Q: The target is a ribonuclease J C-terminal domain-containing protein from the Parcubacteria group, and the binder is a nanobody.

Target sequence: MVDGLGIGDVGEVVLRDRHMLARDGMFVIVVVIDRKTGQVKGSPDIISRGFVYLRESKELLRDTRRKVIEIVNRAASSGGTVNWSYIKDEIRNKIGQFLYTKTKRRPIILPVIIEV

Starting nanobody: QVQLVESGGGLVQAGGSLRLSCAASGFPSDLYAMHWYRQAPGKEREWVAAIIMIINRKHYADSVKGRFTISRDNAKNTVYLQMNSLKPEDTAVYYCNVQIFDGFDSSKNYWGQGTQVTVSA

The predicted pose of the binder on its target:
């Protein structure tokens, strides 16, 4: 059993073998929403951990922020009650696919909503 | 277990200043935002300011922008709200809130007990 090192399964061992077989990192997207308008306030904050490609590509960052704003604002403009769980899923799916198309990497996408 | 303790409230004359502190402990991760909220008697709780800890990004309500400054001391796990040019309408109980960015499905929120700020004319 490879997992004799104390945690989980084979995936845990692969993670300890570092970046050669590691995950593609984590991509935290913090979206600040104006409570009065339901629209995105400012630009989404992007926090990457282990996904250095995005850090060095200003174009990729700009396009990612634009897509996130579009997703959120479209949902807010549709009338009716905003379903934040659905919007988070849309961000995960669409940003995940966009990043894969551009980078061939699949980071964990963590969308966060802050209503202000 | 997450714990938040606010301090620094009190009575001050209009135009004066106060600094609120929020001491925090027990966090499961370093991915979080700290918020200040306030609630005046008979009114709904109002968001005031936030700081996203890892990137030091700060946000303010329009009603306090230019007068209030949120900051932090990582060594003490403490977030501050410097309140200048205080007005009677700033009178409220001020609450510290931590929004922890959970990697699975939701952000967890934890609240302090609040500290009273009273601004006299």
């Amino acid at each position: 059993m490879v997992d004799g090192l104390g945690i989980g399964d084979v995936g845990e061992v692969v993670l300890r073998d570092r970046h050669m077989l590691a995950r593609d990192g984590m991509f935290v997207i913090v979206v600040v929403i104006d409570r009065k308008t339901g629209q995105v306030k400012g630009s989404p904050d992007i926090i990457s951990r282990g996904f250095v490609y995005l850090r060095e590509s200003k174009e990729l960052l700009r396009d990612t922020r634009r897509k996130v704003i579009e997703i959120v604002n479209r949902a807010a403009s549709s009338g009716g009650t905003v379903n934040w769980s659905y919007i988070k899923d849309e961000i995960r799916n669409k940003i995940g696919q966009f990043l894969y198309t551009k980078t061939k990497r699949r980071p964990i996408i963590l969308p966060v909503i802050i209503e202000v | 277990q997450v714990q938040l303790v606010e301090s620094g409230g009190g009575l001050v004359q209009a135009g004066g200043s106060l600094r609120l502190s929020c001491a925090a402990s027990g966090f499961p991760s370093d991915l979080y935002a700290m918020h200040w909220y306030r609630q005046a008697p008979g009114k709904e709780r109002e968001w005031v300011a936030a700081i996203i800890m890892i990137i030091n990004r700060k946000h303010y309500a329009d009603s306090v922008k230019g007068r209030f400054t949120i900051s932090r001391d990582n060594a003490k796990n403490t977030v501050y709200l410097q309140m200048n040019s205080l007005k009677p309408e700033d009178t409220a109980v001020y609450y510290c809130n931590v929004q922890i960015f959970d990697g699975f499905d939701s952000s967890k929120n934890y609240w302090g007990q609040g500290t009273q700020v009273t601004v006299s004319a």

What is the site like?

A: It centres on strands rich in hydrophobic residues, including the target's Val30, Val112, Ile114 and Val116. Helices and loops add more nonpolar surface, while Arg35, Lys36, Asp45 and Lys88 supply charges. Both chains are numbered sequentially, with no antibody scheme. Every structure and every effect on binding here is predicted, not measured.

Q: Each round is compared with the parent sequence, the best design up to that point. What does the nanobody swap Ile52→Gln do in CDR2?

A: It scores level with the parent sequence and is not kept. Isoleucine rests against the target's Val30, Asp45 and Ile114, whereas glutamine retains only Ile114. The binder shifts, bringing its Tyr32 and Ala33 onto target Val112 and Ile114, which may offset the losses.

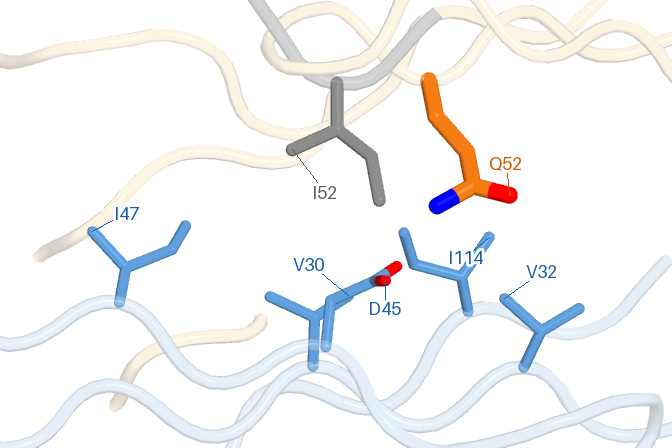
Ile52→Gln, with the old side chain gray, the new one orange, and target Val30, Val32, Asp45, Ile47 and Ile114 blue. Dashes in these pictures mark polar contacts in a single prediction; the description keeps to bonds found in a majority of the models.

Q: What about Gln99→His in CDR3?

A: That scores below the parent sequence. Glutamine hydrogen-bonds to the backbone of target Ile113, while histidine finds no lasting partner and the pose moves. The stiffer ring probably cannot place a polar group where the strand needs it.

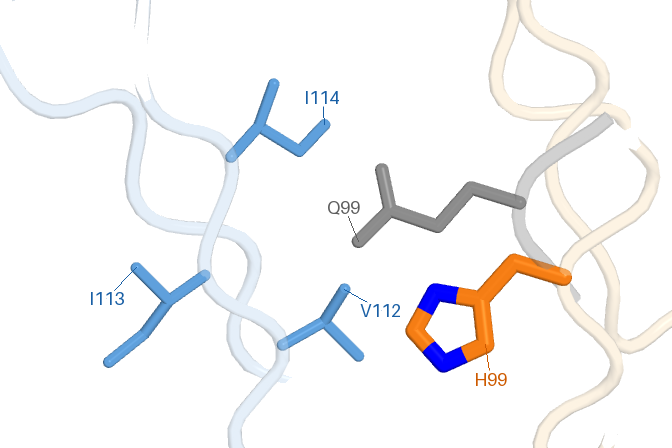
Gln99→His beside target Val112, Ile113 and Ile114.

Q: And His59→Phe in CDR2?

A: The two come out about even, so histidine stays. It contacts target Val32, and phenylalanine adds Val116 in a shifted pose. A nonpolar ring plausibly suits these valines, but brings no net benefit.

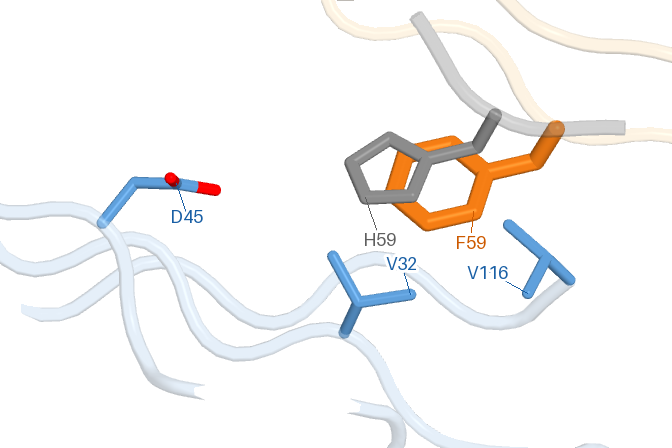
His59→Phe with target Val32, Asp45 and Val116.

Q: How does Phe104→Arg in CDR3 fare?

A: It scores about the same and is set aside. Phenylalanine only grazes target Arg92, and arginine forms a hydrogen bond to it through the backbone, which says little about the value of a positive side chain here.

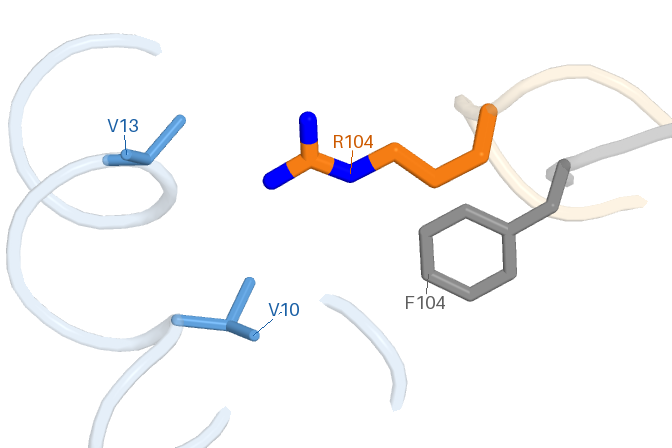
Phe104→Arg with target Val10 and Val13.

Q: What happens with Asp30→Ser in CDR1?

A: This scores above the parent sequence and replaces it. Aspartate forms a salt bridge with target Arg49, while serine merely brushes Val10. The nanobody repositions, its framework Tyr37 and Trp47 settle against target Arg35, and Tyr37 also hydrogen-bonds to it. The salt bridge may have been holding the binder in a less favorable pose.

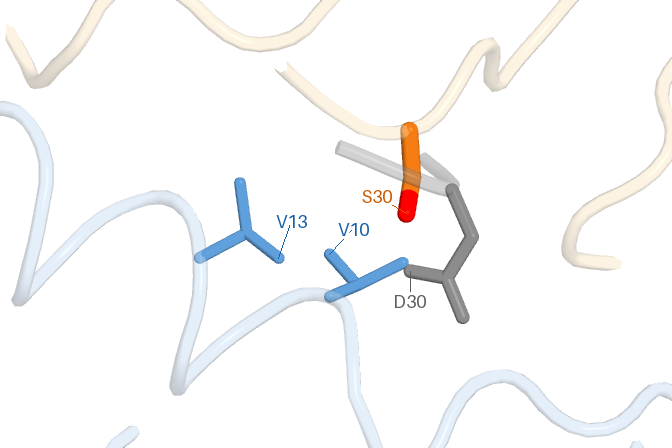
Asp30→Ser near target Val10 and Val13, with the old binder superimposed on the new pose.

Q: With Ser30 in place, what does Lys108→Ser do in CDR3?

A: It scores on a par with the parent sequence, which stays as it is. Neither side chain contacts the target consistently. The backbone hydrogen bond between binder Phe104 and target Arg92 disappears at no evident cost.

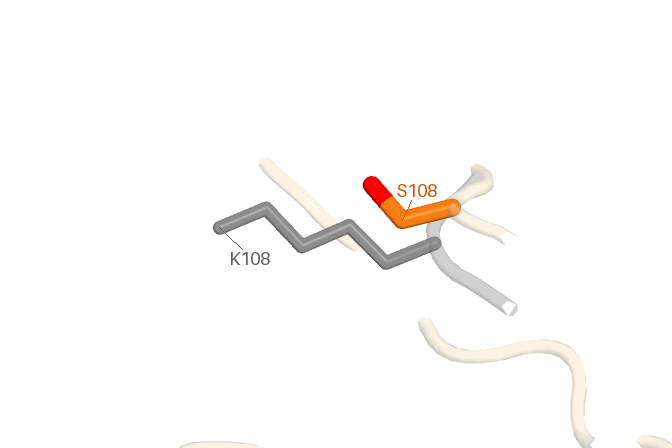
Lys108→Ser, with no target residue near enough to draw.

Q: And Ala50→Trp in CDR2?

A: It scores far below the parent sequence. Alanine lightly touches target Val116. Tryptophan reaches Val30 and Ile114, but the pose changes and the binder's Tyr37 and Trp47 lose target Arg35. The bulky ring seems to gain its hydrophobic contacts by displacing the framework.

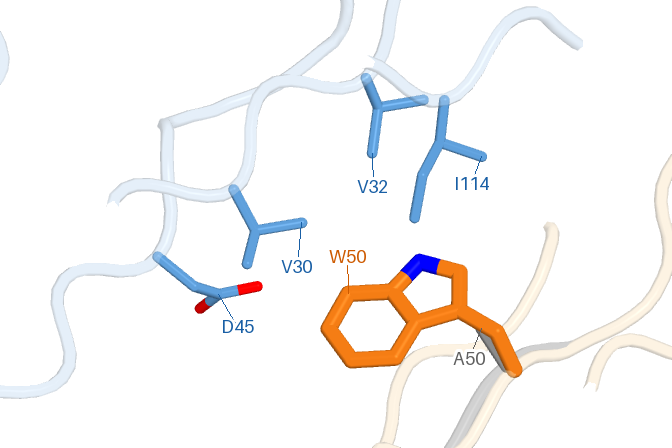
Ala50→Trp with target Val30, Val32, Asp45 and Ile114, the old binder overlaid on the new pose.

Q: What comes of Ile54→Gly, also in CDR2?

A: The result lands far below the parent sequence. Isoleucine lies against target Val30, and glycine has no side chain to take over. The binder shifts, and its Asp62 loses a salt bridge to target Lys36. Lost hydrophobic contact and a more flexible loop could both contribute.

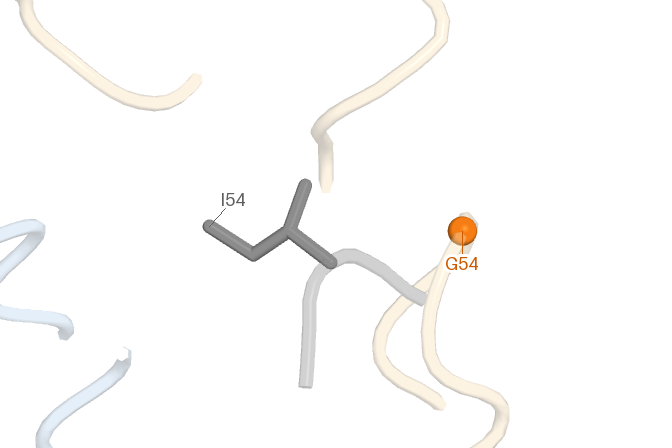
Ile54→Gly, with the old binder overlaid on the new pose and no target residue close enough to show.

Q: How about Ser107→Thr in CDR3?

A: There is no clear change, so serine remains. Both small hydroxyl-bearing residues just skim target Lys88, and the extra methyl group appears to be tolerated.

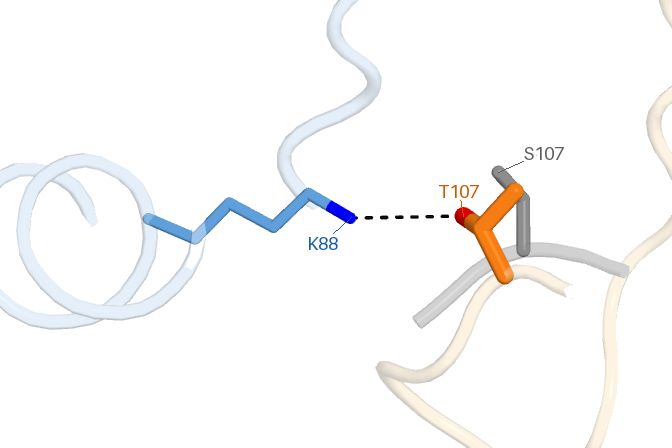
Ser107→Thr beside target Lys88.

Q: What does Tyr32→Lys do in CDR1?

A: It scores below the parent sequence. Lysine keeps tyrosine's contacts with target Val112 and Ile114 and even adds a hydrogen bond to the Ile113 backbone. However, the binder's Tyr37 and Trp47 stop packing against target Arg35. An aromatic ring probably covers this nonpolar strand better than a charged chain that is costly to bury.

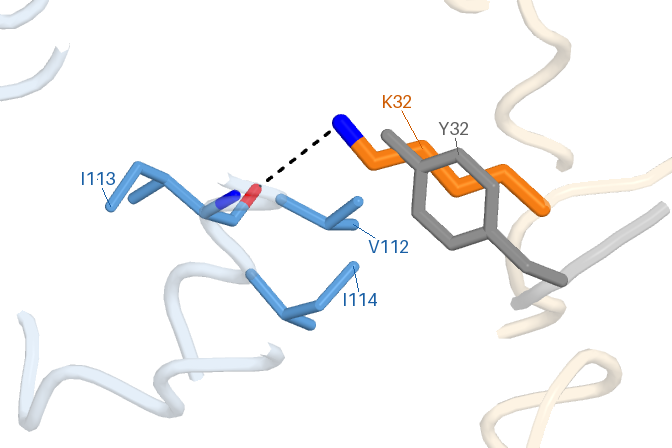
Tyr32→Lys with target Val112, Ile113 and Ile114.

Q: And next to it, Leu31→Val?

A: That scores above the parent sequence and is carried forward alongside Ser30. Leucine has no stable contact, and valine only brushes target Ile7. The pose shifts, and binder Phe104 gains contact with target Met26 while giving up its backbone hydrogen bond to Arg92. The benefit is probably indirect, through how the nanobody sits.

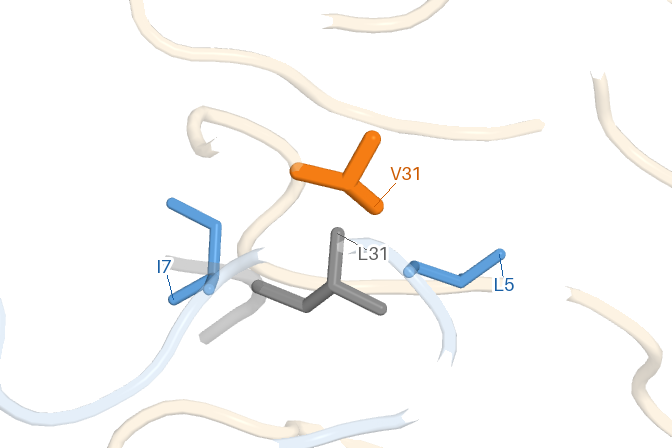
Leu31→Val near target Leu5 and Ile7.

Q: On that background, how does Gly103→Met in CDR3 do?

A: It comes in below the parent sequence. Glycine's faint contact with target Arg18 gives way to a faint one with Leu110. As the pose moves, binder Phe104 leaves target Met26 and binder Ser106 leaves Val112. Glycine may permit a loop shape that positions those neighbours.

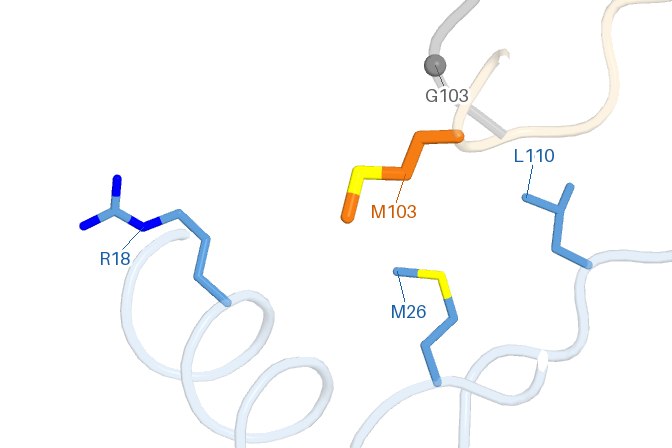
Gly103→Met with target Arg18, Met26 and Leu110.

Q: What about Ile52→Val in CDR2?

A: Valine scores below the parent sequence. Both residues contact target Ile114, but elsewhere binder Phe104 loses target Met26 and Ile108, and binder Tyr37 no longer rests on Arg35. Glutamine is tolerated here in the starting design, so a simple need for hydrophobicity does not fit, and the local contact leaves the drop unexplained.

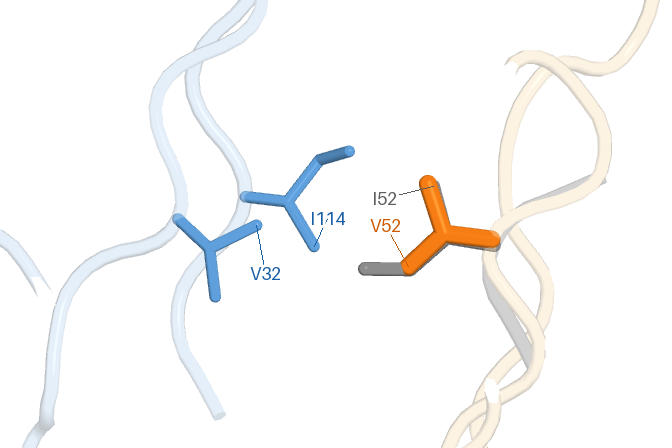
Ile52→Val beside target Val32 and Ile114.

Q: How does the round with Asp105→Thr in CDR3 turn out?

A: It scores below the parent sequence. Aspartate has no persistent partner on the target, whereas threonine leans on Arg92. Yet binder Gln99 loses its hydrogen bond to the target's Ile113 backbone, and binder Ser106 loses those to Lys88 and the Pro111 backbone. Aspartate may support the loop conformation that makes these bonds.

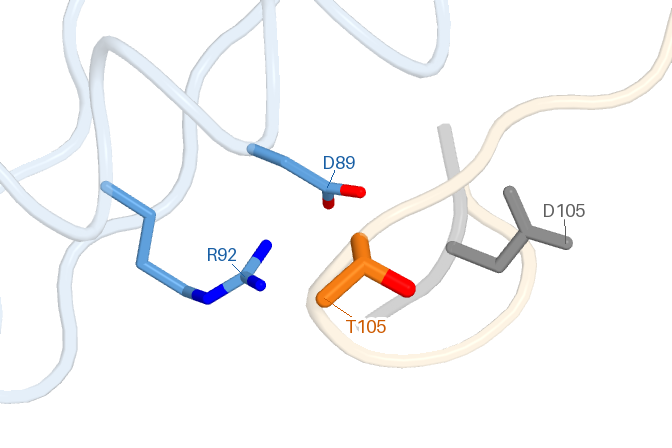
Asp105→Thr with target Asp89 and Arg92.

Q: And Ile54→Glu in CDR2?

A: This swap scores far below the parent sequence. Isoleucine covers target Val10 and Val30, while glutamate contacts Ile47 and forms a salt bridge with Arg49. In the altered pose, binder Tyr32 loses target Val112 and Ile114. Taken with the glycine result, this suggests that position 54 needs a nonpolar side chain.

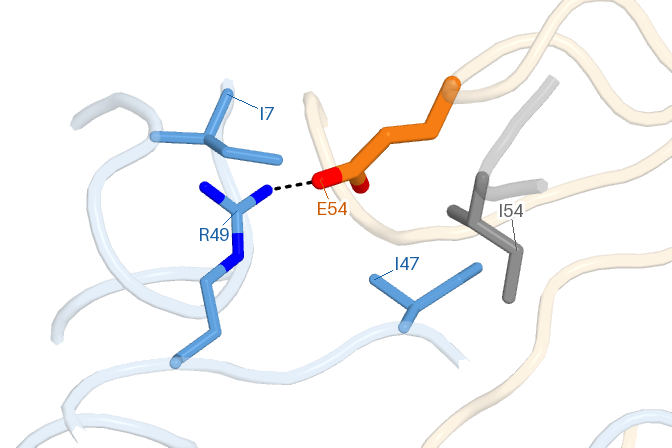
Ile54→Glu with target Ile7, Ile47 and Arg49, the old binder superimposed on the new pose.

Q: What does Ser107→Ala do in CDR3?

A: Alanine scores below the parent sequence. Like serine, it only grazes target Lys88, so the contacts offer no explanation, though the pose shifts. Since threonine is tolerated in an earlier round, the hydroxyl may matter.

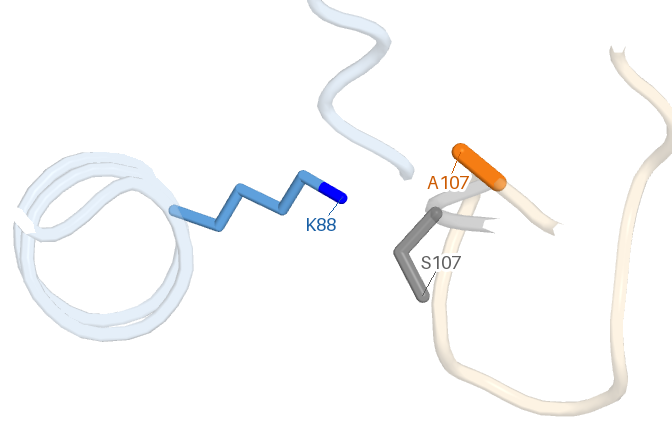
Ser107→Ala beside target Lys88.

Q: Which design is best overall?

A: The one carrying Asp30→Ser and Leu31→Val. It scores far above the start, and its interface is predicted with confidence.

Its sequence is: QVQLVESGGGLVQAGGSLRLSCAASGFPSSVYAMHWYRQAPGKEREWVAAIIMIINRKHYADSVKGRFTISRDNAKNTVYLQMNSLKPEDTAVYYCNVQIFDGFDSSKNYWGQGTQVTVSA

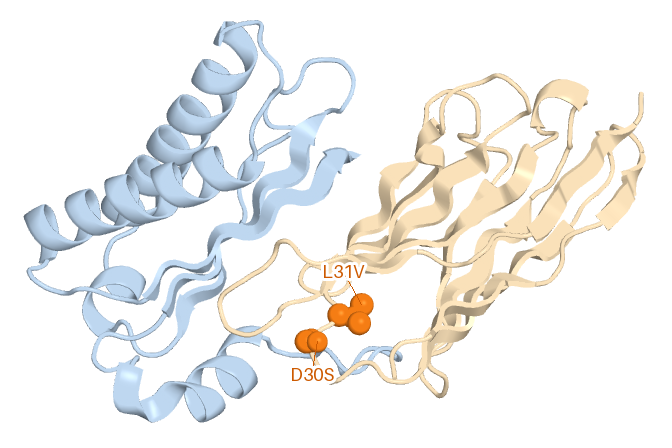
The final complex, with the target pale blue, the binder pale orange, and the side chains from Asp30→Ser and Leu31→Val as orange spheres.

Q: So what does this target want from a binder?

A: The predictions favor nonpolar cover for its hydrophobic face. The binder provides an aromatic Tyr32 over target Val112 and Ile114, Ile52 on Ile114, and Ile54 on Val10 and Val30. Its Phe101 and Phe104 extend that cover toward target Leu110 and Met26.

Polar contacts complete the modelled interface. Binder Gln99 and Ser106 hydrogen-bond to the target's strand backbone, binder Arg57 and Asp62 pair with target Asp45 and Lys36, and framework Tyr37 and Trp47 hold target Arg35. Binder residues with little contact matter too: the predictions favor serine at 30, valine at 31, glycine at 103, aspartate at 105 and a small hydroxyl side chain at 107.

They disfavor tryptophan at 50 and glycine or glutamate at 54 most strongly, followed by lysine at 32, valine at 52 and histidine at 99. Salt bridges to target Arg49 accompany the poorer design in both swaps that directly make or break one, so a new contact is best judged by what it does to the rest of the interface.